# Side-chain replacements in an antibody Fv designed against ZapC

The starting design is an antibody Fv modelled against cell division protein ZapC from Idiomarina loihiensis, with its CDR-H3 loop lying across a target helix and a neighbouring strand. All structures and binding effects are computed, not measured.

Target sequence: MESESHWLWLFNTESGKLSVKLSDTDVFDTPYKPSQLVNIHFNEQMMDIEDATTFQIVSETLEAYPADKMPCAPQNAALNATAWCRFGRPQMPQSWHFQKSDISEWPLERRLCELNSGFDQGLFLILDTDDEFATCLLLSEGMQLSAIKSLRQYHVIKVTLNRLLPATVDLALSAQSNWGQQLA

Starting design: VH: QVQLVQSGAEVKKPGASVKLSCKASGYTFTEYYINWVRQAPGKGLEWIARIKPSKGFTYYNEKFQGRATLTADKSTSTAYMQLSSLRSEDTAVYFCARDTPRYWVQGWFDYWGQGTTVTVSS VL: DIVMTQSPSSLSASVGDRVTITCQASSGISSWVAWYQQKPGKAPKALIKSASTLYSGVPDRFTGSGSGTDFTLTISSLQPEDFADYFCQQHTSAPYTFGGGTKVEIK

Predicted starting complex, target first:
């Protein structure tokens, strides 16, 4: 597959949002506005090899899960993840929306997590992490954070590691097979 | 031009510690991961650990956990690896290598330091 | 850990020969293989990433192929500077692991 040879970053003139031109007639819109992004001074820009590889790895990671257990199309999640990894503005943590967990360490191989706002519990893809924080992209169709706030699918939020919960889909798989040893 | 320059050879006794340095130039040091890899006499490369210098985020091969410690000094663009409780099997050439800036895309070692020889003998 | 099994461990060849080195992963690693060249007393030099993508400045006589578990590095017409050790490496997951190496010697 030679997707990176013709995929271009651009901004949709109608919505003003970051988009990917997949072909002459096919444009994928991300939900990201310029105010959420950095390094965006371009009309059109080719995806580089690192962008293409991010897309492929995230797609393959999500495709490894049963389709009926995932709230998203893997390719759509991967396009949005690639966009944020390339252009996402560093965020302030917003951990106060989420209940604390017992987790003190997070294994690098664990790519999915859940967050619990007390109003809702959503499935997230981890875009980046360090010893203190995780940057998380919502895979669920939406998540209520408070009485008056919600997070929409593919939007990104940063939290301290002690808010992360193991994803339910990973817990179910670990109870059945060697997947739990690889994912734990 | 991207360049990684490593510290000089070390001779140590078993039980000692060693601290190796890797000075980076020609790119933005804090944006890229630095990995450490060693090669014992006779061959075979063995990955030890990686660090992202921006906040010092580290990840270690389990084999070295508790003995290897990676740090970075942003002001001098220098990565460090300390290996403690040295044994004769730690005798090797130790390399630093640059990786990508991307959390999801790792293990791409495009530029390597010249290596530092560590000899551990009783 | 993913074990990378590389063969042959050594080979002898003449300038102009076609050389093929293979690497087998203990589990599926998609296309996530890199290849390195290493000359005596020197650091490894990156040749190929993602099974088949050449690094900048690497001659096109080097080709990589394969997916899943079986991977190949081919040198189509061996040159004097190509006599070296070659290593495969998986970059699917940490710990990143390397093949045992192939020494390419002058016949």
């Amino acid at each position: 597959m030679e997707s990176e040879s013709h995929w271009l970053w651009l901004f949709n003139t109608e919505s003003g949002k970051l988009s990917v031109k997949l072909s002459d007639t096919d444009v994928f819109d991300t939900p990201y506005k310029p105010s959420q992004l950095v390094n965006i001074h371009f009309n059109e820009q080719m995806m580089d090899i690192e962008d293409a590889t991010t897309f492929q790895i995230v797609s393959e990671t999500l495709e490894a899960y049963p389709a009926d257990k995932m709230p998203c199309a893997p390719q759509n999640a991967a396009l949005n993840a690639t966009a944020w990894c390339r252009f996402g503005r560093p965020q302030m943590p917003q951990s106060w929306h989420f209940q604390k967990s017992d987790i003190s360490e997070w294994p690098l191989e664990r790519r999915l997590c859940e967050l619990n706002s007390g109003f809702d519990q959503g499935l997230f893809l981890i875009l980046d992490t360090d010893d203190e924080f995780a940057t998380c992209l919502l895979l669920s169709e939406g998540m209520q954070l408070s009485a008056i706030k919600s997070l929409r699918q593919y939007h990104v939020i940063k939290v301290t590691l002690n808010r992360l919960l193991p994803a339910t889909v990973d817990l179910a798989l670990s109870a059945q097979s060697n997947w739990g040893q690889q994912l734990a | 031009q991207v360049q990684l320059v490593q510290s000089g050879a070390e001779v140590k006794k078993p039980g000692a510690s060693v601290k190796l340095s890797c000075k980076a130039s020609g790119y933005t040091f804090t944006e890229y991961y630095i990995n450490w890899v060693r090669q014992a006499p006779g061959k075979g490369l063995e990955w030890i650990a990686r660090i992202k210098p921006s906040k010092g985020f580290t990840y270690y091969n389990e084999k070295f956990q508790g003995r290897a410690t990676l740090t970075a000094d942003k002001s001098t663009s220098t990565a460090y690896m300390q290996l403690s409780s040295l044994r004769s099997e730690d005798t090797a050439v130790y390399f630093c290598a640059r990786d990508t800036p991307r959390y999801w895309v790792q293990g791409w070692f495009d530029y390597w330091g010249q290596g530092t020889t560590v000899t551990v003998s009783s | 850990d993913i074990v990378m099994t590389q063969s042959p461990s050594s080979l002898s060849a003449s300038v102009g020969d076609r050389v093929t080195i293979t690497c087998q992963a203990s589990s599926g690693i998609s296309s996530w293989v890199a290849w390195y060249q290493q000359k005596p007393g020197k650091a490894p030099k990156a040749l190929i990433k993602s099974a088949s993508t050449l690094y900048s400045g690497v001659p096109d006589r080097f080709t990589g192929s394969g997916s899943g578990t079986d991977f190949t590095l081919t040198i189509s017409s061996l040159q004097p500077e190509d006599f070296a050790d070659y290593f495969c490496q998986q970059h699917t997951s940490a710990p990143y692991t390397f093949g045992g190496g192939t020494k390419v010697e002058i016949k």

Binder residues carry H: (heavy) or L: (light) and are numbered sequentially along each chain; target residues have no prefix. H:Trp104 rests between the helix and strand, with H:Tyr103 alongside. H:Arg102 forms salt bridges with Asp48, Glu50 and Asp51, and H:Lys55 with Asp130 and Glu132. Each mutant is compared with the parent sequence, the best design up to that point.

## H:F57H

H:Phe57, in CDR-H2, lies against Asp130. The mutant's predicted affinity is lower than that of the parent sequence. No reliable pose emerges, so the effect of the smaller, more polar ring on contacts is unknown.

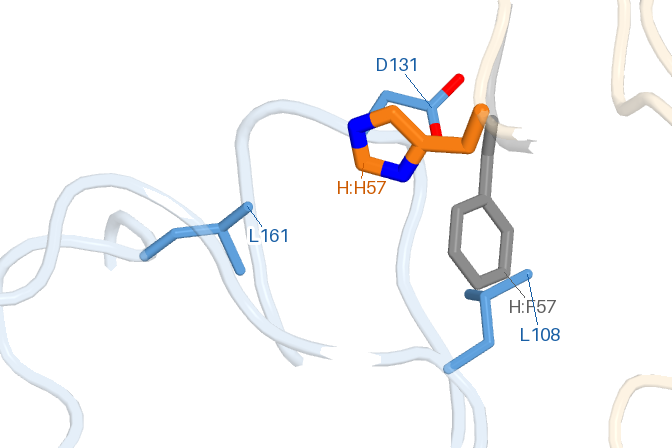
H:F57H near Leu108, Asp131 and Leu161, with the old binder laid onto the new pose (old side chain gray, new orange, target residues blue). Throughout, dashed lines are the polar contacts of just the one model drawn; the description keeps to bonds found in a majority of the models.

## H:V105S and L:W32Y

H:Val105 in CDR-H3 touches Thr53 and Thr54, while L:Trp32 in CDR-L1 covers Thr53, Gln56 and Ile57. The affinity prediction is a decline from the parent sequence. The mutant cannot be placed with confidence. Both replacements remove nonpolar surface facing the helix, and either could be responsible.

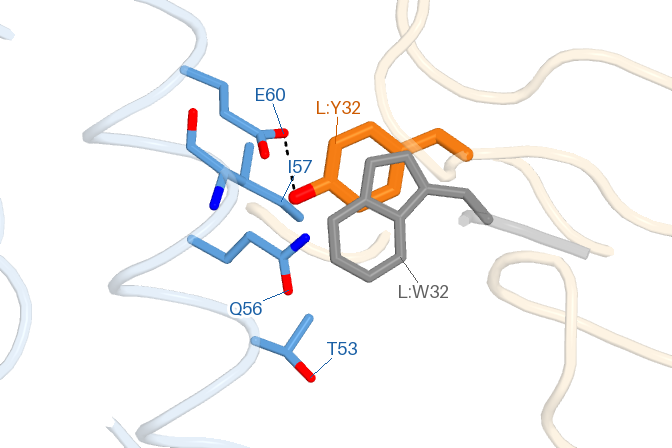
L:W32Y with Thr53, Gln56, Ile57 and Glu60.

## H:Y33K and H:W104L

H:Tyr33 in CDR-H1 has no stable target contact. H:Trp104 meets Ile57, Val58, Thr61, Arg111, Leu125 and Leu127 and hydrogen-bonds to the Ile126 backbone. Carrying both replacements, the binder is expected to attach less firmly. Its pose is uncertain. Leucine lacks the indole's breadth and hydrogen-bond donor, a plausible cost in this largely hydrophobic site, although the new lysine may also matter.

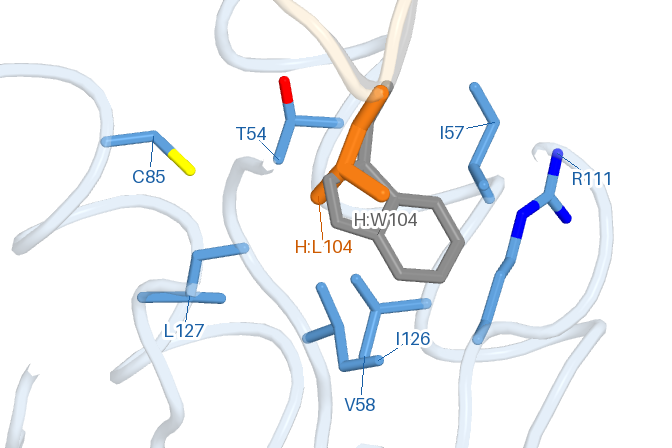
H:W104L among Ile57, Val58, Arg111, Ile126 and Leu127.

## H:V105L and L:A94F

H:Val105 sits on Thr53 and Thr54; L:Ala94 in CDR-L3 makes no lasting contact. Modelled binding strength seems higher than for the parent sequence, and both replacements are carried forward.

H:Leu105 touches Glu50 and Thr53, and L:Phe94 reaches Leu108. The pose shifts: H:Tyr103 gains packing against Arg111 and Ile126 and a backbone hydrogen bond to Arg111, while H:Lys55 loses Asp130, H:Tyr59 loses Leu108 and H:Arg102 loses Asp48. The larger nonpolar side chains probably fill the interface better, but their contributions cannot be separated.

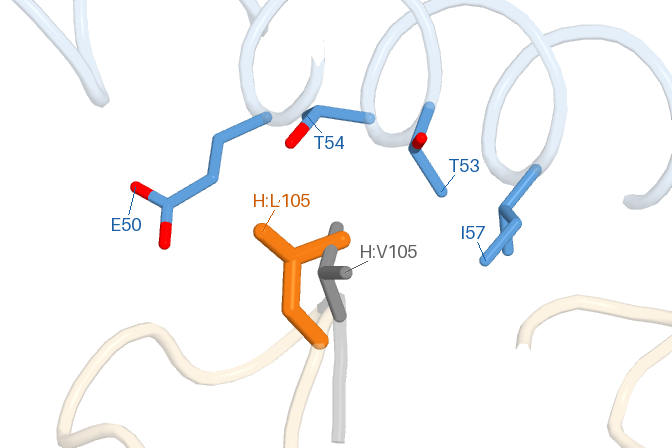
H:V105L beside Glu50, Thr53, Thr54 and Ile57.

## L:W32Y

L:Trp32 now lies against Ile57 and Arg111. With tyrosine here, affinity is predicted to decrease, so tryptophan stays. L:Tyr32 keeps the same partners, but H:Tyr103 loses its backbone bond to Arg111. New contacts join H:Arg50 to Asp131, H:Trp108 to Ile57 and L:Ser31 to Gln56. These mixed changes do not clearly explain the decline.

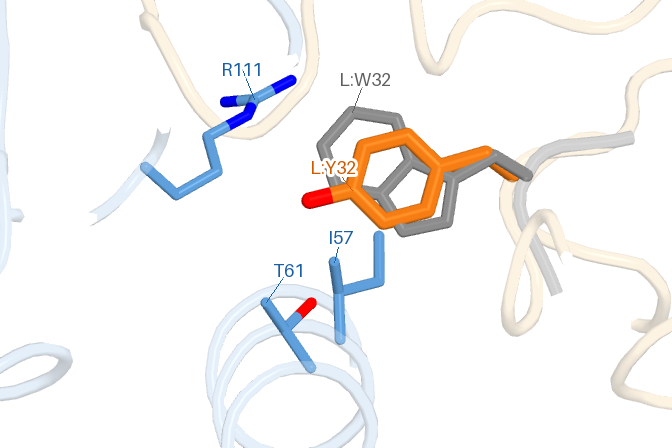
L:W32Y near Ile57, Thr61 and Arg111.

## H:Q106V

H:Gln106 in CDR-H3 has no persistent contact with ZapC. In the modelled complex, its replacement is a strongly affinity-reducing change. No dependable pose results, and contacts offer no explanation. Beta-branched valine may disturb the loop shape that presents H:Tyr103 and H:Trp104.

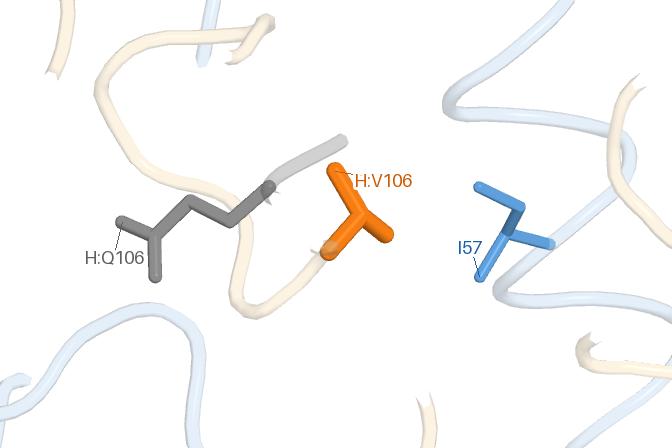
H:Q106V with Ile57.

## L:K49Y

The framework residue L:Lys49 grazes Ile49. The mutant's computed affinity appears far higher than that of the parent sequence, and the replacement is kept. L:Tyr49 only brushes Ile49, Glu50 and Thr53, while L:Thr53 gains a hydrogen bond to the target's Thr53. These changes are modest for so large an effect; an aromatic ring may tolerate partial burial beside the helix better than a charged amine.

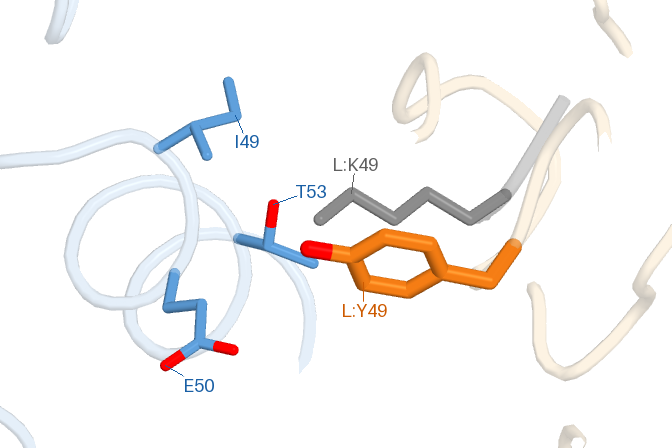
L:K49Y beside Ile49, Glu50 and Thr53.

## H:K55N and L:S93F

H:Lys55 in CDR-H2 forms a salt bridge with Glu132, and L:Ser93 in CDR-L3 touches Glu109. The affinity forecast is a decline from the parent sequence. H:Asn55 has no stable partner, H:Phe57 leaves Asp130 and L:Ser50 leaves Ile57. L:Phe93 still meets Glu109, H:Arg102 regains Asp48, and CDR-L1 bonds to the Gly180 and Ala184 backbones. Losing the charge pair may outweigh these gains, though neither replacement is tested alone.

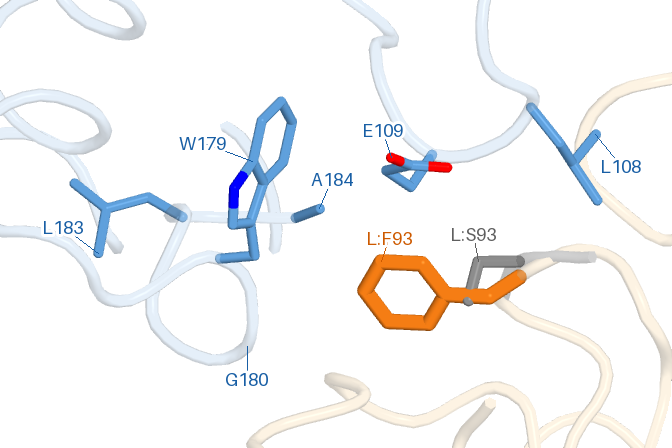
L:S93F near Leu108, Glu109, Trp179 and Leu183.

## L:S52L and L:T92N

L:Ser52 in CDR-L2 lightly touches Gln56, and L:Thr92 in CDR-L3 skims Leu108, Glu109 and Arg111. Carrying this pair, the binder is predicted to attach more firmly, and both join the parent sequence. L:Leu52 has no steady contact. The L:Asn92 backbone bonds to Arg111, while H:Tyr103 loses its own bond there and its contact with Thr129. This exchange leaves the source of the gain unclear.

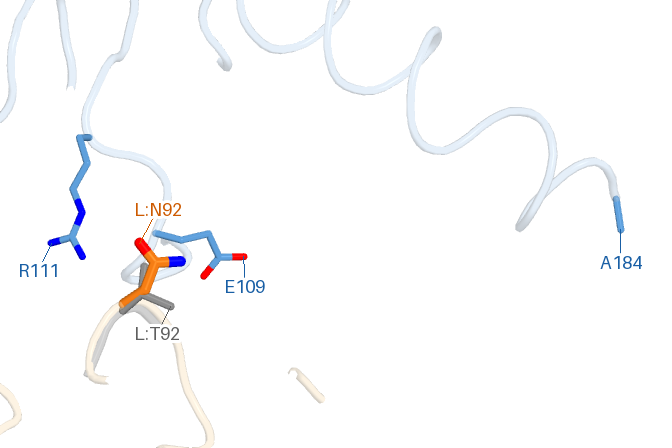
L:T92N with Glu109, Arg111 and Ala184.

## L:W32Y in the updated parent sequence

L:Trp32 still rests on Ile57 and Arg111. Computed binding strength for the mutant seems about level with the parent sequence, which is retained. L:Tyr32 keeps both partners and hydrogen-bonds to Arg111. H:Tyr103 regains its Arg111 bond as L:Asn92 loses its own, and H:Trp104 leaves Leu127. The tyrosine's bond, absent in the earlier single mutant, may offset its smaller ring.

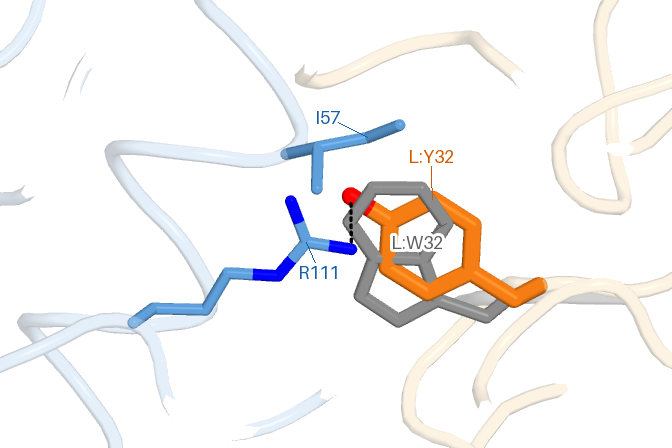
L:W32Y beside Ile57 and Arg111.

## L:S30R

L:Ser30 in CDR-L1 makes glancing contact with Glu60. With arginine here, affinity is expected to stay roughly unchanged, and serine remains. L:Arg30 leans on Thr61 without forming a salt bridge to Glu60, which may be why the added charge brings no clear benefit.

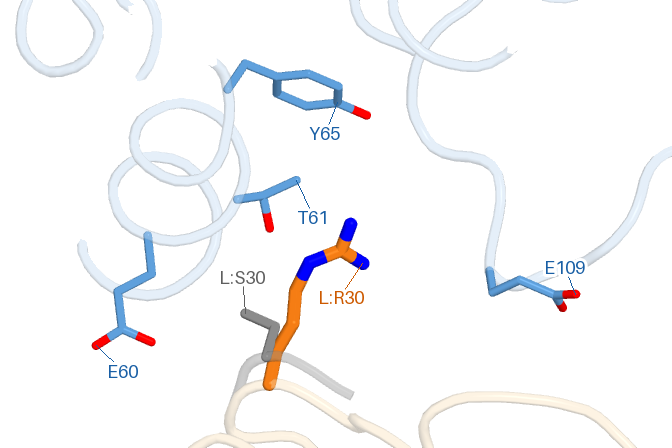
L:S30R near Glu60, Thr61, Tyr65 and Glu109.

## L:S50I

L:Ser50 in CDR-L2 contacts Ile57. In the computed complex, this replacement is an affinity-enhancing change, and it is adopted. L:Ile50 spans Thr53 and Ile57, and L:Tyr49 settles against Thr53, although L:Asn92 loses its Arg111 bond. Isoleucine probably matches this nonpolar stretch of the helix better than small, polar serine.

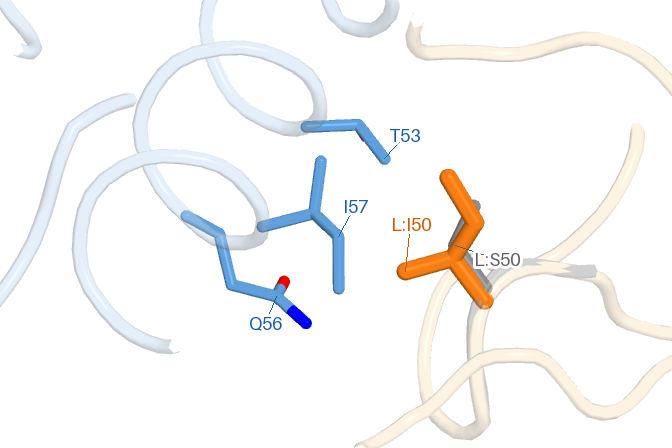
L:S50I with Thr53, Gln56 and Ile57.

## H:T58K and H:Y103W

H:Thr58 in CDR-H2 just reaches Asp131. H:Tyr103 lies against Arg111, Ile126, Leu127 and Asp128, bonding to the Leu108 backbone and, through its own backbone, to Arg111. The affinity prediction is a drop from the parent sequence.

The H:Lys58 backbone bonds to Asp131. H:Trp103 packs more widely and bonds to Thr129, but the tyrosine's hydrogen bonds disappear. H:Arg102 gains contact with Glu50 yet approaches the like-charged Arg86, and L:Tyr49 loses its packing against Thr53. Tyrosine's bonding may suit the site better than extra bulk, though H:T58K could share responsibility.

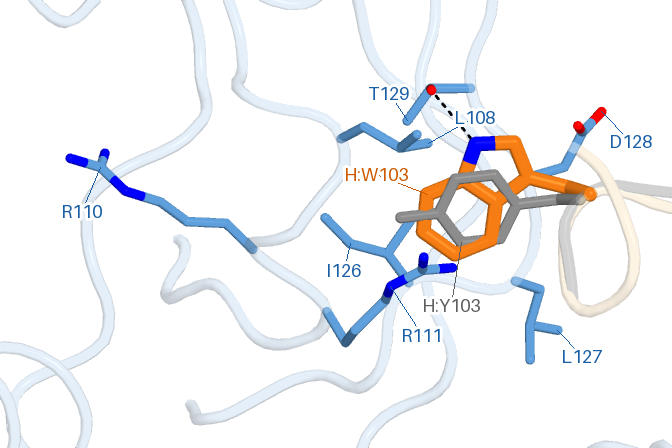
H:Y103W among Leu108, Arg111, Ile126, Leu127, Asp128 and Thr129.

## H:K55N and L:Y96L

H:Lys55 pairs with Glu132, and L:Tyr96 in CDR-L3 rests on Leu108. Carrying these replacements, the binder is predicted to attach less firmly. H:Asn55 hydrogen-bonds to Asp131, L:Leu96 has no stable contact, and H:Phe57 leaves Asp130 and Glu132. New contacts from H:Lys52 to Asp130, and from H:Tyr103 and H:Gln106 to Leu108, apparently do not compensate. Both mutants containing H:K55N decline, suggesting, without isolating, a role for the Glu132 salt bridge.

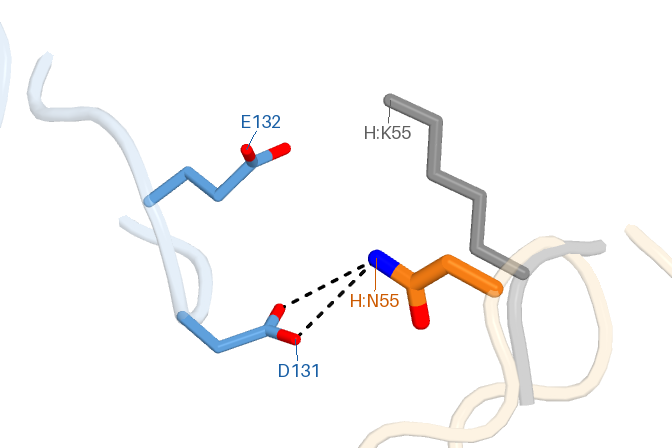
H:K55N beside Asp131 and Glu132.

## The resulting design and what ZapC favors

The best design combines H:V105L, L:K49Y, L:S50I, L:S52L, L:T92N and L:A94F. It is predicted to bind far better than the start, with a confidently modelled interface.

Final design: VH: QVQLVQSGAEVKKPGASVKLSCKASGYTFTEYYINWVRQAPGKGLEWIARIKPSKGFTYYNEKFQGRATLTADKSTSTAYMQLSSLRSEDTAVYFCARDTPRYWLQGWFDYWGQGTTVTVSS VL: DIVMTQSPSSLSASVGDRVTITCQASSGISSWVAWYQQKPGKAPKALIYIALTLYSGVPDRFTGSGSGTDFTLTISSLQPEDFADYFCQQHNSFPYTFGGGTKVEIK

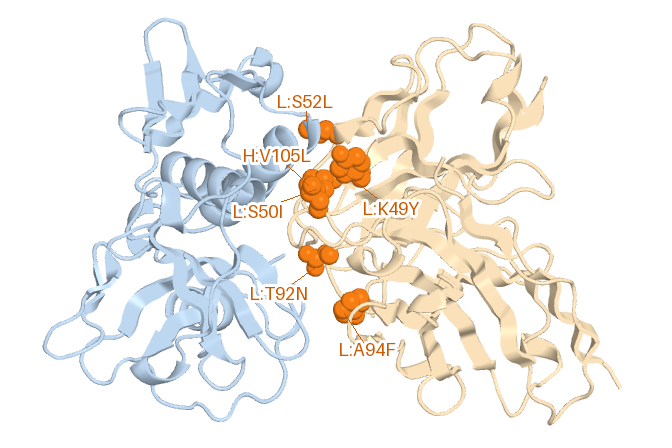
The final complex, with ZapC pale blue, the binder pale orange and side chains that differ from the start as orange spheres.

The predictions favor an aromatic centre, with H:Trp104 between helix and strand and H:Tyr103 hydrogen-bonded to Leu108 and Arg111. Positive side chains flank it, H:Arg102 at Glu50 and Asp51 and H:Lys55 at Glu132, where H:Phe57 also covers the acidic loop. The helix around Thr53 and Ile57 suits sizeable uncharged residues, most clearly L:Tyr49 and L:Ile50. Support for H:Leu105 there, and for L:Phe94 and L:Tyr96 at Leu108, comes only from paired replacements.

The predictions argue against histidine at H:57 and especially valine at H:106, even though the glutamine it replaces has no steady target contact. Less directly, they discourage shrinking H:Trp104, enlarging H:Tyr103 or neutralising H:Lys55. At L:32, tryptophan is the safer choice, since tyrosine at best matches it.